User: What surface does this 72-residue minibinder cover on the exodeoxyribonuclease VII small subunit from Actinomycetota?

Target: MSDEEQIGYAEAMRELEEILDALEDDDLDVDVLAAKVERASALIQLCRDRIGNARIQVEKVVASLDEPTEGVDTLFDDGDE

Starting binder: NLIKKAIKAAKSLVKKALKSGNPEVIIDVAELAINFIKEVLENVGSISEKEVESKISSLKSEVEEIIEEYNQ

Predicted complex (target, then binder):
Amino acid sequence: MSDEEQIGYAEAMRELEEILDALEDDDLDVDVLAAKVERASALIQLCRDRIGNARIQVEKVVASLDEPTEGVDTLFDDGDE
Amino acid sequence: NLIKKAIKAAKSLVKKALKSGNPEVIIDVAELAINFIKEVLENVGSISEKEVESKISSLKSEVEEIIEEYNQ
């Protein structure tokens, strides 16, 4: 079982940007270009999945905020900067 | 040559989308860019420079619409 389904949105975007940079290399064979394009397509799909999952998780957190908290807030984190 | 031109255009558009800071914009533009490169690669023996430039112009317009839609 490979590990690729565990990468998150940030990692996938980083790899996608690296692929785009690599595609500018004049020395790439067509085979290598095609493989990188296919990988980029897979990463795009992964990013869409992660965005959809993050939206669902936010909706769950918002719904849970109507319940009494017992001092376990996931932080009024000021790291929104 | 034509592949390189396509890649440069695609990367420029993705870079513009990255400035938006919106993940949905970035991913929509990235998909368009990758599909464009894929199309050029698949047609490298038959596609003309004029066709590539026309597709780049269309792609730029589509990207601007995507960015504009998310900014309303």
């Amino acid at each position: 079982m490979s590990d690729e389904e565990q990468i998150g949105y940030a990692e996938a975007m980083r790899e996608l940007e690296e692929i785009l940079d690599a595609l500018e290399d004049d020395d790439l064979d067509v085979d290598v270009l095609a493989a990188k394009v296919e990988r980029a397509s897979a990463l795009i799909q992964l990013c869409r999945d992660r965005i959809g999952n993050a939206r669902i998780q936010v909706e769950k957190v918002v719904a849970s905020l109507d319940e009494p908290t017992e001092g376990v807030d996931t932080l009024f984190d000021d790291g929104d900067e | 040559n034509l592949i390189k031109k396509a890649i440069k255009a695609a990367k420029s558009l993705v870079k513009k989308a990255l400035k938006s800071g919106n993940p949905e914009v970035i991913i929509d533009v990235a998909e368009l860019a990758i599909n464009f490169i894929k199309e050029v690669l698949e047609n490298v023996g038959s596609i003309s420079e004029k066709e590539v430039e026309s597709k780049i112009s269309s792609l730029k317009s589509e990207v601007e619409e995507i960015i504009e839609e998310y900014n309303q």

Advisor: It covers two target helices. A hydrophobic strip including Met13, Leu20, Leu23, Leu33, Val37 and Ile44 runs between acidic Glu17, Asp21 and Glu24 on one side and Arg48 on the other. All structures and binding outcomes here are computed predictions, not measurements. Each step is compared with the reference, the best design so far.

User: What does A30S/E31D do?

Advisor: Ala30 and Glu31, on binder helix 2, touch target Ile44, and Glu31 forms a salt bridge with target Arg48. The prediction is essentially unchanged, so the start remains the reference. Both replacements keep those contacts, suggesting that a hydroxyl and a shorter acid fit here, although binder Lys38 loses its bridge to target Glu38.

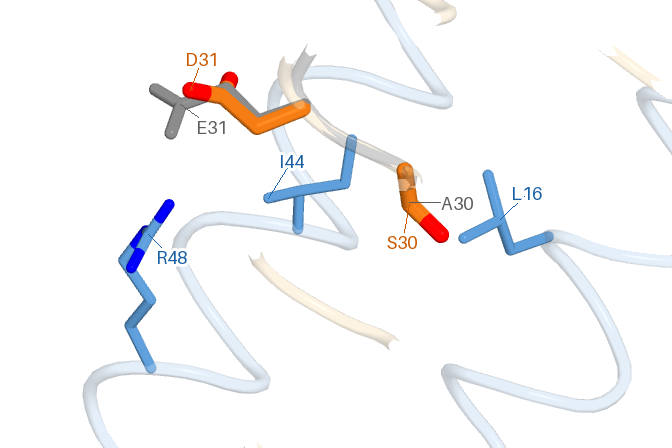
E31D and A30S beside target Leu16, Ile44 and Arg48, with old side chains gray, new ones orange and target residues blue. The close-ups each come from a single predicted structure, whose polar contacts are dashed; only those that persist from model to model count as bonds in the text.

User: And P23S/E24K/E31R?

Advisor: Early in binder helix 2, Pro23 rests against target Tyr9 and Ile51, and Glu24 against Ile51; binder Glu31 pairs with target Arg48. This variant underperforms in silico and is dropped. It cannot be placed reliably, so its contacts are unknown. Turning two acids into bases near Arg48 plausibly causes repulsion.

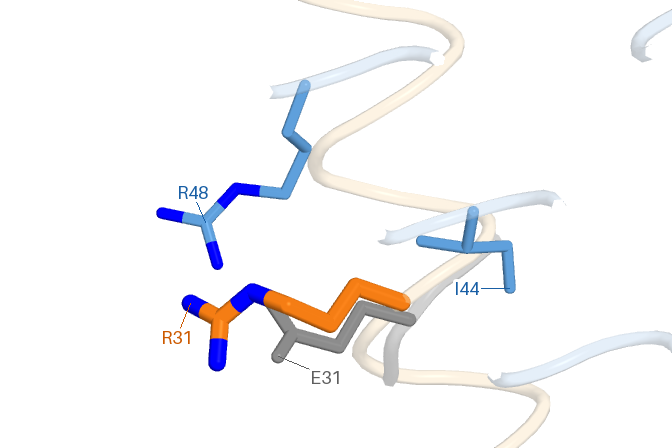
E31R with target Ile44 and Arg48.

User: What about K4L/K38V?

Advisor: Lys4, on binder helix 1, pairs with target Asp26, while binder Lys38 meets target Val37 and Glu38. The modelled interface holds level, and the reference stays. Leu4 leans on target Glu24, and Val38 only grazes Val37. Both salt bridges disappear, so they appear dispensable.

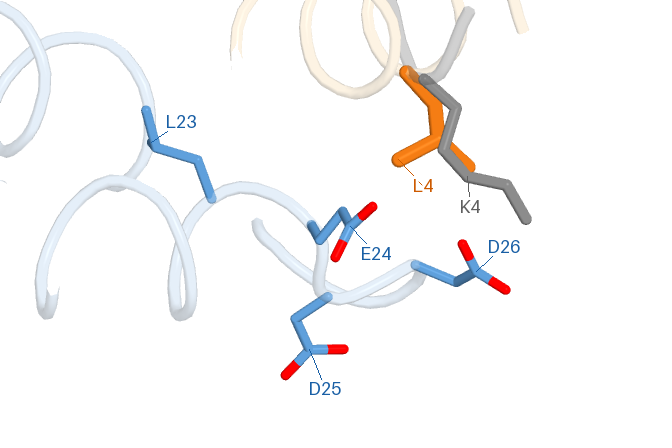
K4L near target Leu23, Glu24, Asp25 and Asp26.

User: How does I3F/L18K/N43G fare?

Advisor: On binder helix 1, Ile3 hardly reaches target Leu33, and Leu18 lies against target Glu17. Binder Asn43 has no lasting contact. The combination is predicted to stabilize the complex and becomes the reference. Phe3 settles against Leu33, and Lys18 adds a salt bridge to Glu17. Elsewhere, the binder gains packing at target Leu20, Leu23 and Ile44 and loses some at Tyr9. Greater hydrophobic reach and a matched charge may both help.

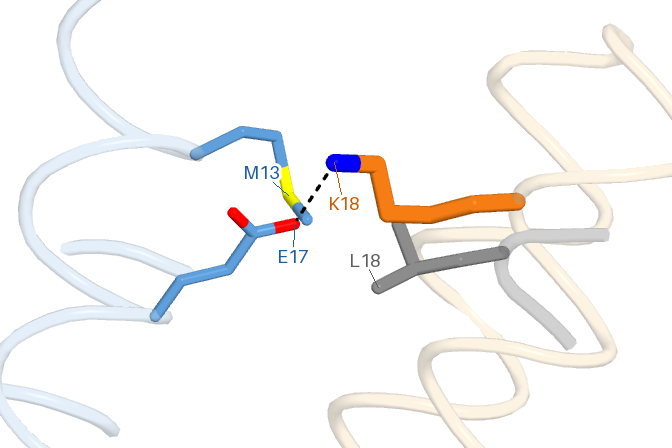
L18K beside target Met13 and Glu17.

User: What happens with K4A/I26V/I27V?

Advisor: Binder Lys4 bridges to target Asp26. On binder helix 2, Ile26 covers target Met13, and Ile27 meets target Ile44, Cys47, Arg48 and Ile51. The variant ties in the prediction and is not kept. Ala4 loses contact, while the valines retain all those partners except Ile44, so slightly smaller side chains seem sufficient.

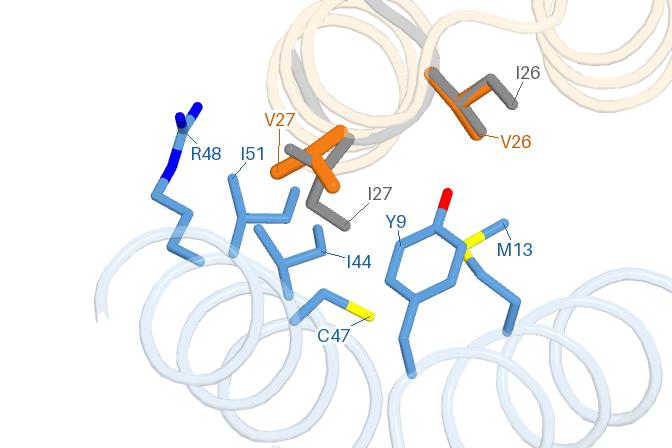
I27V and I26V among target Tyr9, Met13, Ile44, Cys47, Arg48 and Ile51.

User: And I7T/K8R/I26T?

Advisor: On binder helix 1, Ile7 touches target Leu23 and Glu24, and Lys8 touches that same glutamate; binder Ile26 sits on target Met13. Performance in silico is about the same, leaving the reference in place. Each replacement keeps its partners, though binder Lys11 loses packing against target Asp21. Threonine branches like isoleucine, which may let it stand in.

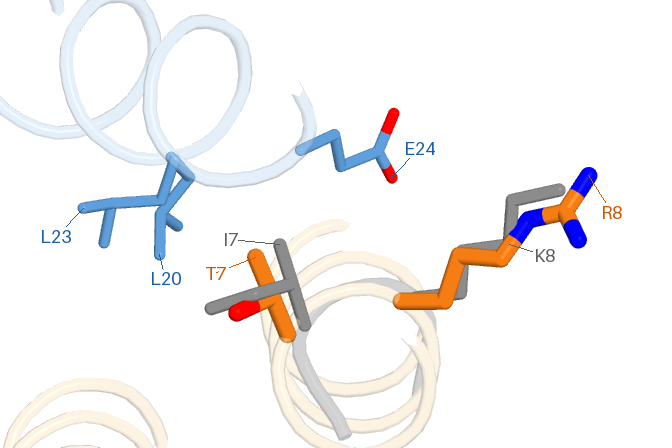
I7T and K8R near target Leu20, Leu23 and Glu24.

User: What about I7T/K18A/K38I?

Advisor: Binder Ile7 contacts target Leu23 and Glu24, and binder Lys18 pairs with target Glu17. Binder Lys38 touches target Val37 and hydrogen-bonds to Ser41. The modelled interface deteriorates, so the swaps are discarded. Thr7 keeps only Leu23, Ile38 keeps only Val37, Ala18 loses contact, and binder Leu41 leaves target Leu33. Since I7T was tolerated earlier, the missing Glu17 bridge is a likely cause, though it is not isolated.

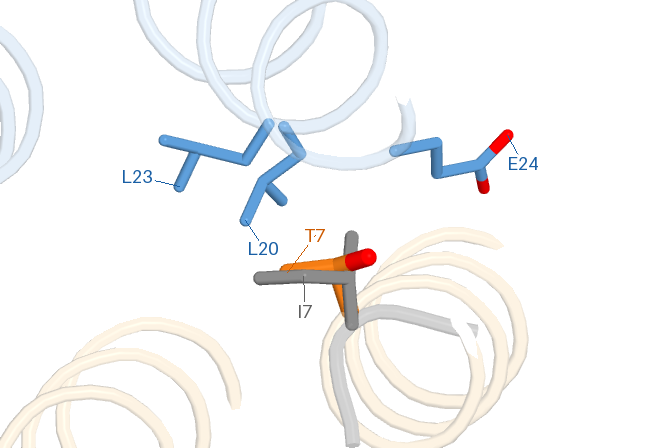
I7T beside target Leu20, Leu23 and Glu24.

User: How about I7V/I27T?

Advisor: Binder Ile7 lies on target Leu23 and Glu24, while binder Ile27 spans target Ile44, Cys47, Arg48 and Ile51. The pair comes out ahead in the prediction and is carried forward. Val7 keeps both partners, but Thr27 keeps only Arg48. Binder Phe3 gains target Leu23, and binder Lys4 gains target Glu24 while switching its bridge from Asp26 to Asp27. Smaller side chains may let the helices settle differently; the contacts at the swapped positions do not explain the gain.

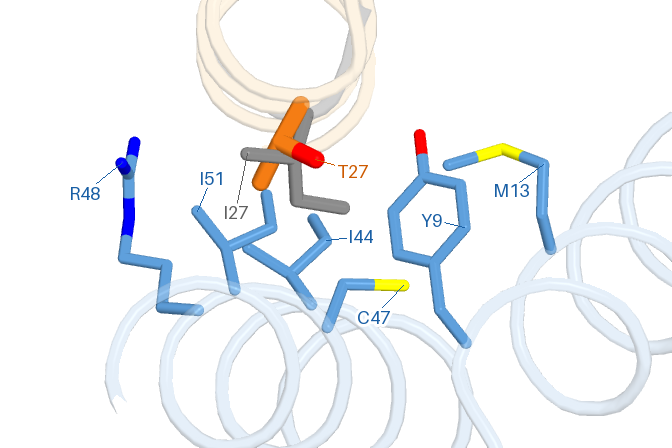
I27T among target Tyr9, Met13, Ile44, Cys47, Arg48 and Ile51.

User: What does I26T/I34L/K38I do?

Advisor: Along binder helix 2, Ile26 touches target Met13, Ile34 meets target Leu16, Ala40 and Ile44, and Lys38 touches target Val37 while bridging to Glu38. This set outperforms the reference in silico and replaces it. Thr26 holds Met13, Leu34 trades Leu16 for Ser41, and Ile38 keeps Val37 without the bridge. Binder Phe3 loses target Leu23. Leucine's shape and an uncharged residue at 38 may suit the hydrophobic strip, but their contributions cannot be separated.

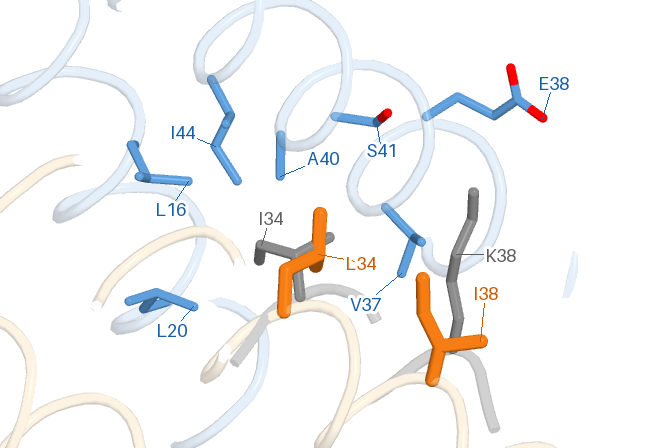
I34L and K38I near target Leu16, Val37, Glu38, Ala40, Ser41 and Ile44.

User: And F3D/K11M/I38V?

Advisor: Binder Phe3 covers target Leu33, and binder Ile38 covers target Val37. Lys11, midway along binder helix 1, lies on target Leu20 and bridges to Asp21 and Glu24. These swaps are predicted to destabilize the complex severely and are rejected. Asp3 sits near the like charge of target Asp26, Met11 keeps its packing but neither bridge, and Val38 retains Val37. Binder Lys4 also loses its bridge, although binder Lys8 gains one. Bringing a more negative helix to an acidic surface probably does much of the damage.

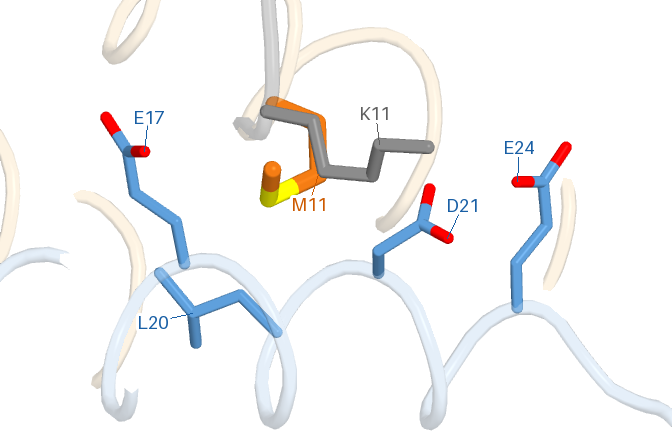
K11M facing target Glu17, Leu20, Asp21 and Glu24.

User: What comes of K4R/V7L/E31D?

Advisor: Binder Lys4 engages target Glu24, Asp27 and the Asp26 backbone. Binder Val7 touches target Leu20, Leu23 and Glu24, and binder Glu31 meets target Ile44 and Arg48. The variant comes out behind in the prediction, so the reference stands. Arg4 shifts to bridge Asp26 and hydrogen-bond to the Glu24 backbone, Leu7 loses Leu20, and Asp31 keeps its bridge. Binder Phe3 leaves target Leu33, suggesting that the bulkier residues displace the start of helix 1.

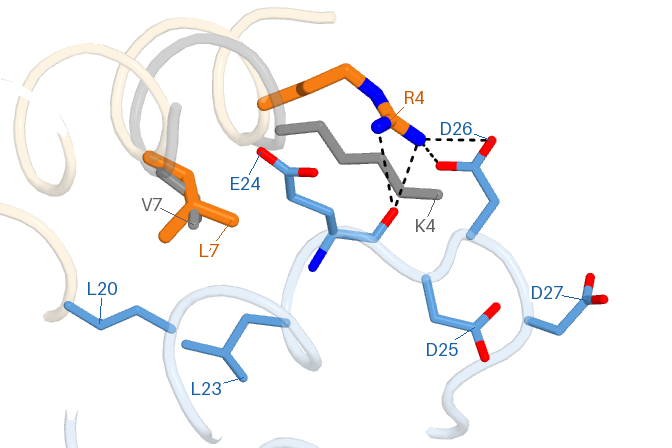
K4R and V7L beside target Leu20, Leu23, Glu24, Asp26 and Asp27.

User: What about K8R/S58K/Y70A?

Advisor: Binder Lys8 rests on target Glu24, while Ser58 and Tyr70, on binder helix 3, have no persistent target contact. The modelled interface improves, making this the reference. Arg8 adds a salt bridge to Glu24, and the other two stay off the interface. Arginine's broad charged group may help, but K8R also appeared in a step that changed little, so its surroundings or the helix 3 swaps may matter.

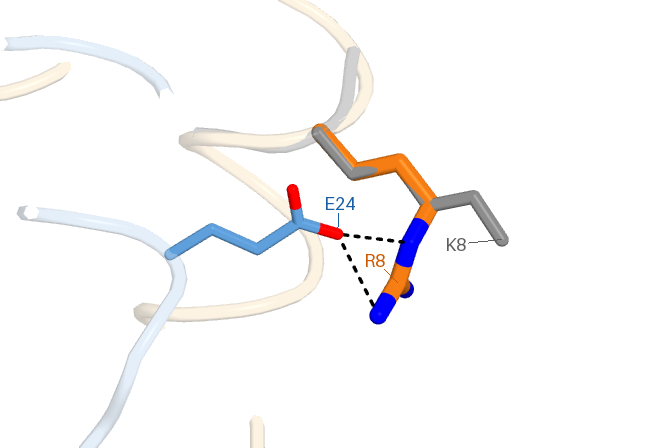
K8R with target Glu24.

User: And K15R/E53D/E65R?

Advisor: Lys15, on binder helix 1, just brushes target Glu17; Glu53 and Glu65, on binder helix 3, lack stable target partners. The prediction hardly moves, and the swaps are left behind. Arg15 only skims target Glu17 and Asp21, probably too loosely to matter, and the others remain out of contact.

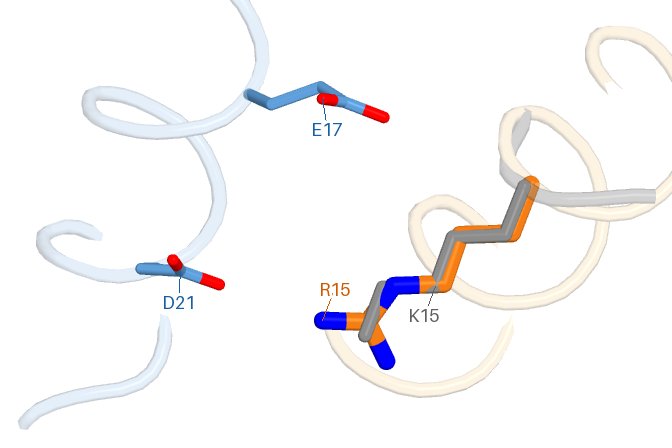
K15R near target Glu17 and Asp21.

User: How does N1S/T27V/E31D do?

Advisor: Asn1, at the binder's tip, is free of the target. Binder Thr27 now touches target Cys47 and Arg48, and binder Glu31 meets target Ile44 and Arg48. The result is a draw in silico, so the reference holds. Ser1 stays free, Val27 adds target Tyr9 and Ile51, and Asp31 preserves the bridge. Extra packing at 27 apparently brings little by way of predicted binding.

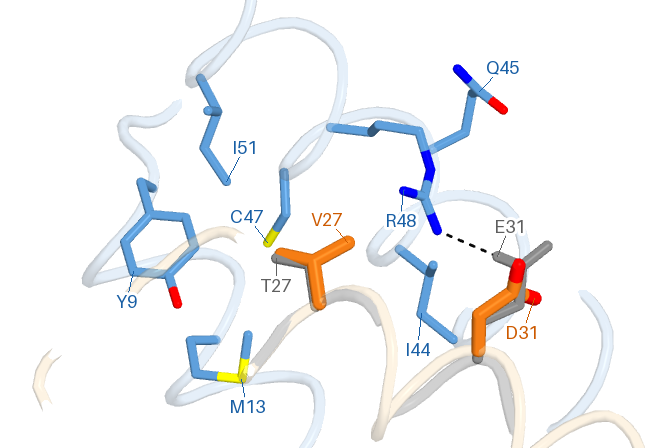
T27V and E31D among target Tyr9, Ile44, Cys47, Arg48 and Ile51.

User: What about K5R/K55I?

Advisor: Neither Lys5 on binder helix 1 nor Lys55 on helix 3 consistently touches the target. The pair underperforms in silico and is dropped. The replacements make no lasting contact either, so the interface offers no explanation.

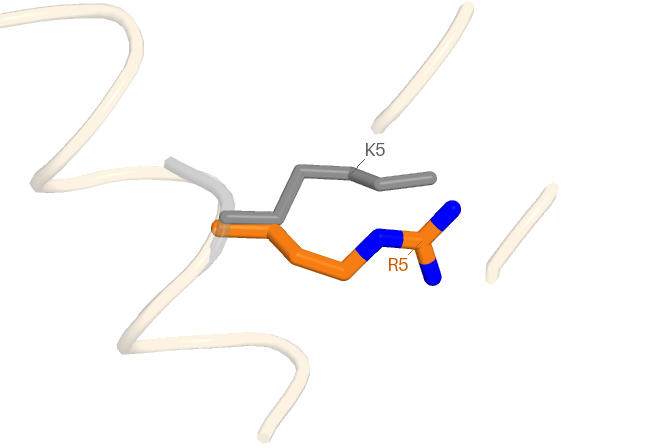
K5R, with no target residue close enough to draw.

User: And N1R/K18P/L34W?

Advisor: Binder Asn1 is free, Lys18 pairs with target Glu17, and binder Leu34 nestles against target Ala40, Ser41 and Ile44. The modelled interface deteriorates sharply, and the reference stays. Arg1 and Pro18 have no stable partner. Trp34 spreads across target Leu20, Leu23, Val37, Ala40 and Ile44, while binder Ala30 loses Ile44. Proline removes a salt bridge and may distort helix 1, and tryptophan may be too bulky despite its wider contacts.

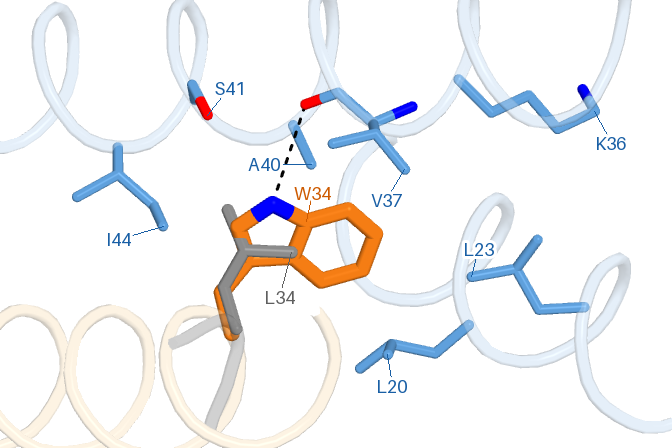
L34W among target Leu20, Leu23, Val37, Ala40, Ser41 and Ile44.

User: What does F3V/K4R do?

Advisor: In this reference, binder Phe3 touches target Leu33, and binder Lys4 touches target Glu24. The swaps are predicted to destabilize the complex and are not kept. Val3 loses contact, while Arg4 retains Glu24 and bridges to target Asp26. Valine is probably too short to reach Leu33, though arginine could share the blame.

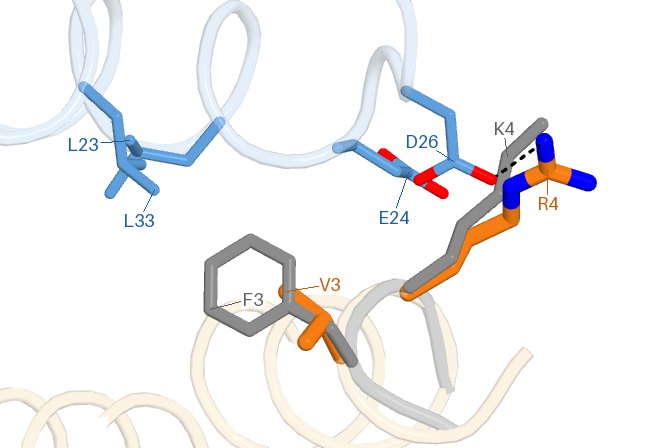
K4R and F3V near target Leu23, Glu24, Asp26 and Leu33.

User: Which design is best overall?

Advisor: The one carrying I3F/I7V/K8R/L18K/I26T/I27T/I34L/K38I/N43G/S58K/Y70A comes out far ahead of the start in the prediction, with a confidently modelled interface.

Final binder: NLFKKAVRAAKSLVKKAKKSGNPEVTTDVAELALNFIIEVLEGVGSISEKEVESKISKLKSEVEEIIEEANQ

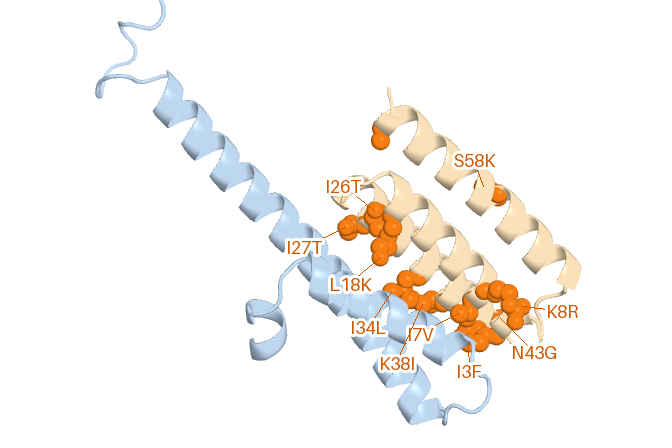
The final complex, with the target pale blue, the binder pale orange and side chains that differ from the start as orange spheres.

User: So what does this target want from a binder?

Advisor: The swaps came in groups, so individual preferences are inferred. On binder helix 1, the predictions favor Arg8, Lys11 and Lys18 facing the target's acidic Glu24, Asp21 and Glu17. They also favor a large hydrophobic residue at binder position 3 to reach target Leu33, and a compact branched one at 7 against target Leu23.

On binder helix 2, they favor acids at 28 and 31 beside target Arg48, with either glutamate or aspartate at 31. Threonine suffices at 26 and 27. Binder Ala30, Leu34, Ile38 and Leu41 follow the target's hydrophobic strip from Ile44 to Leu33, while binder Pro23 covers target Tyr9 and Ile51.

The predictions disfavor combinations that remove the charge at binder position 11 or 18, put an acid or valine at 3, or reverse the charges at 24 and 31. The same goes for those with arginine at 4, leucine at 7, proline at 18 or tryptophan at 34.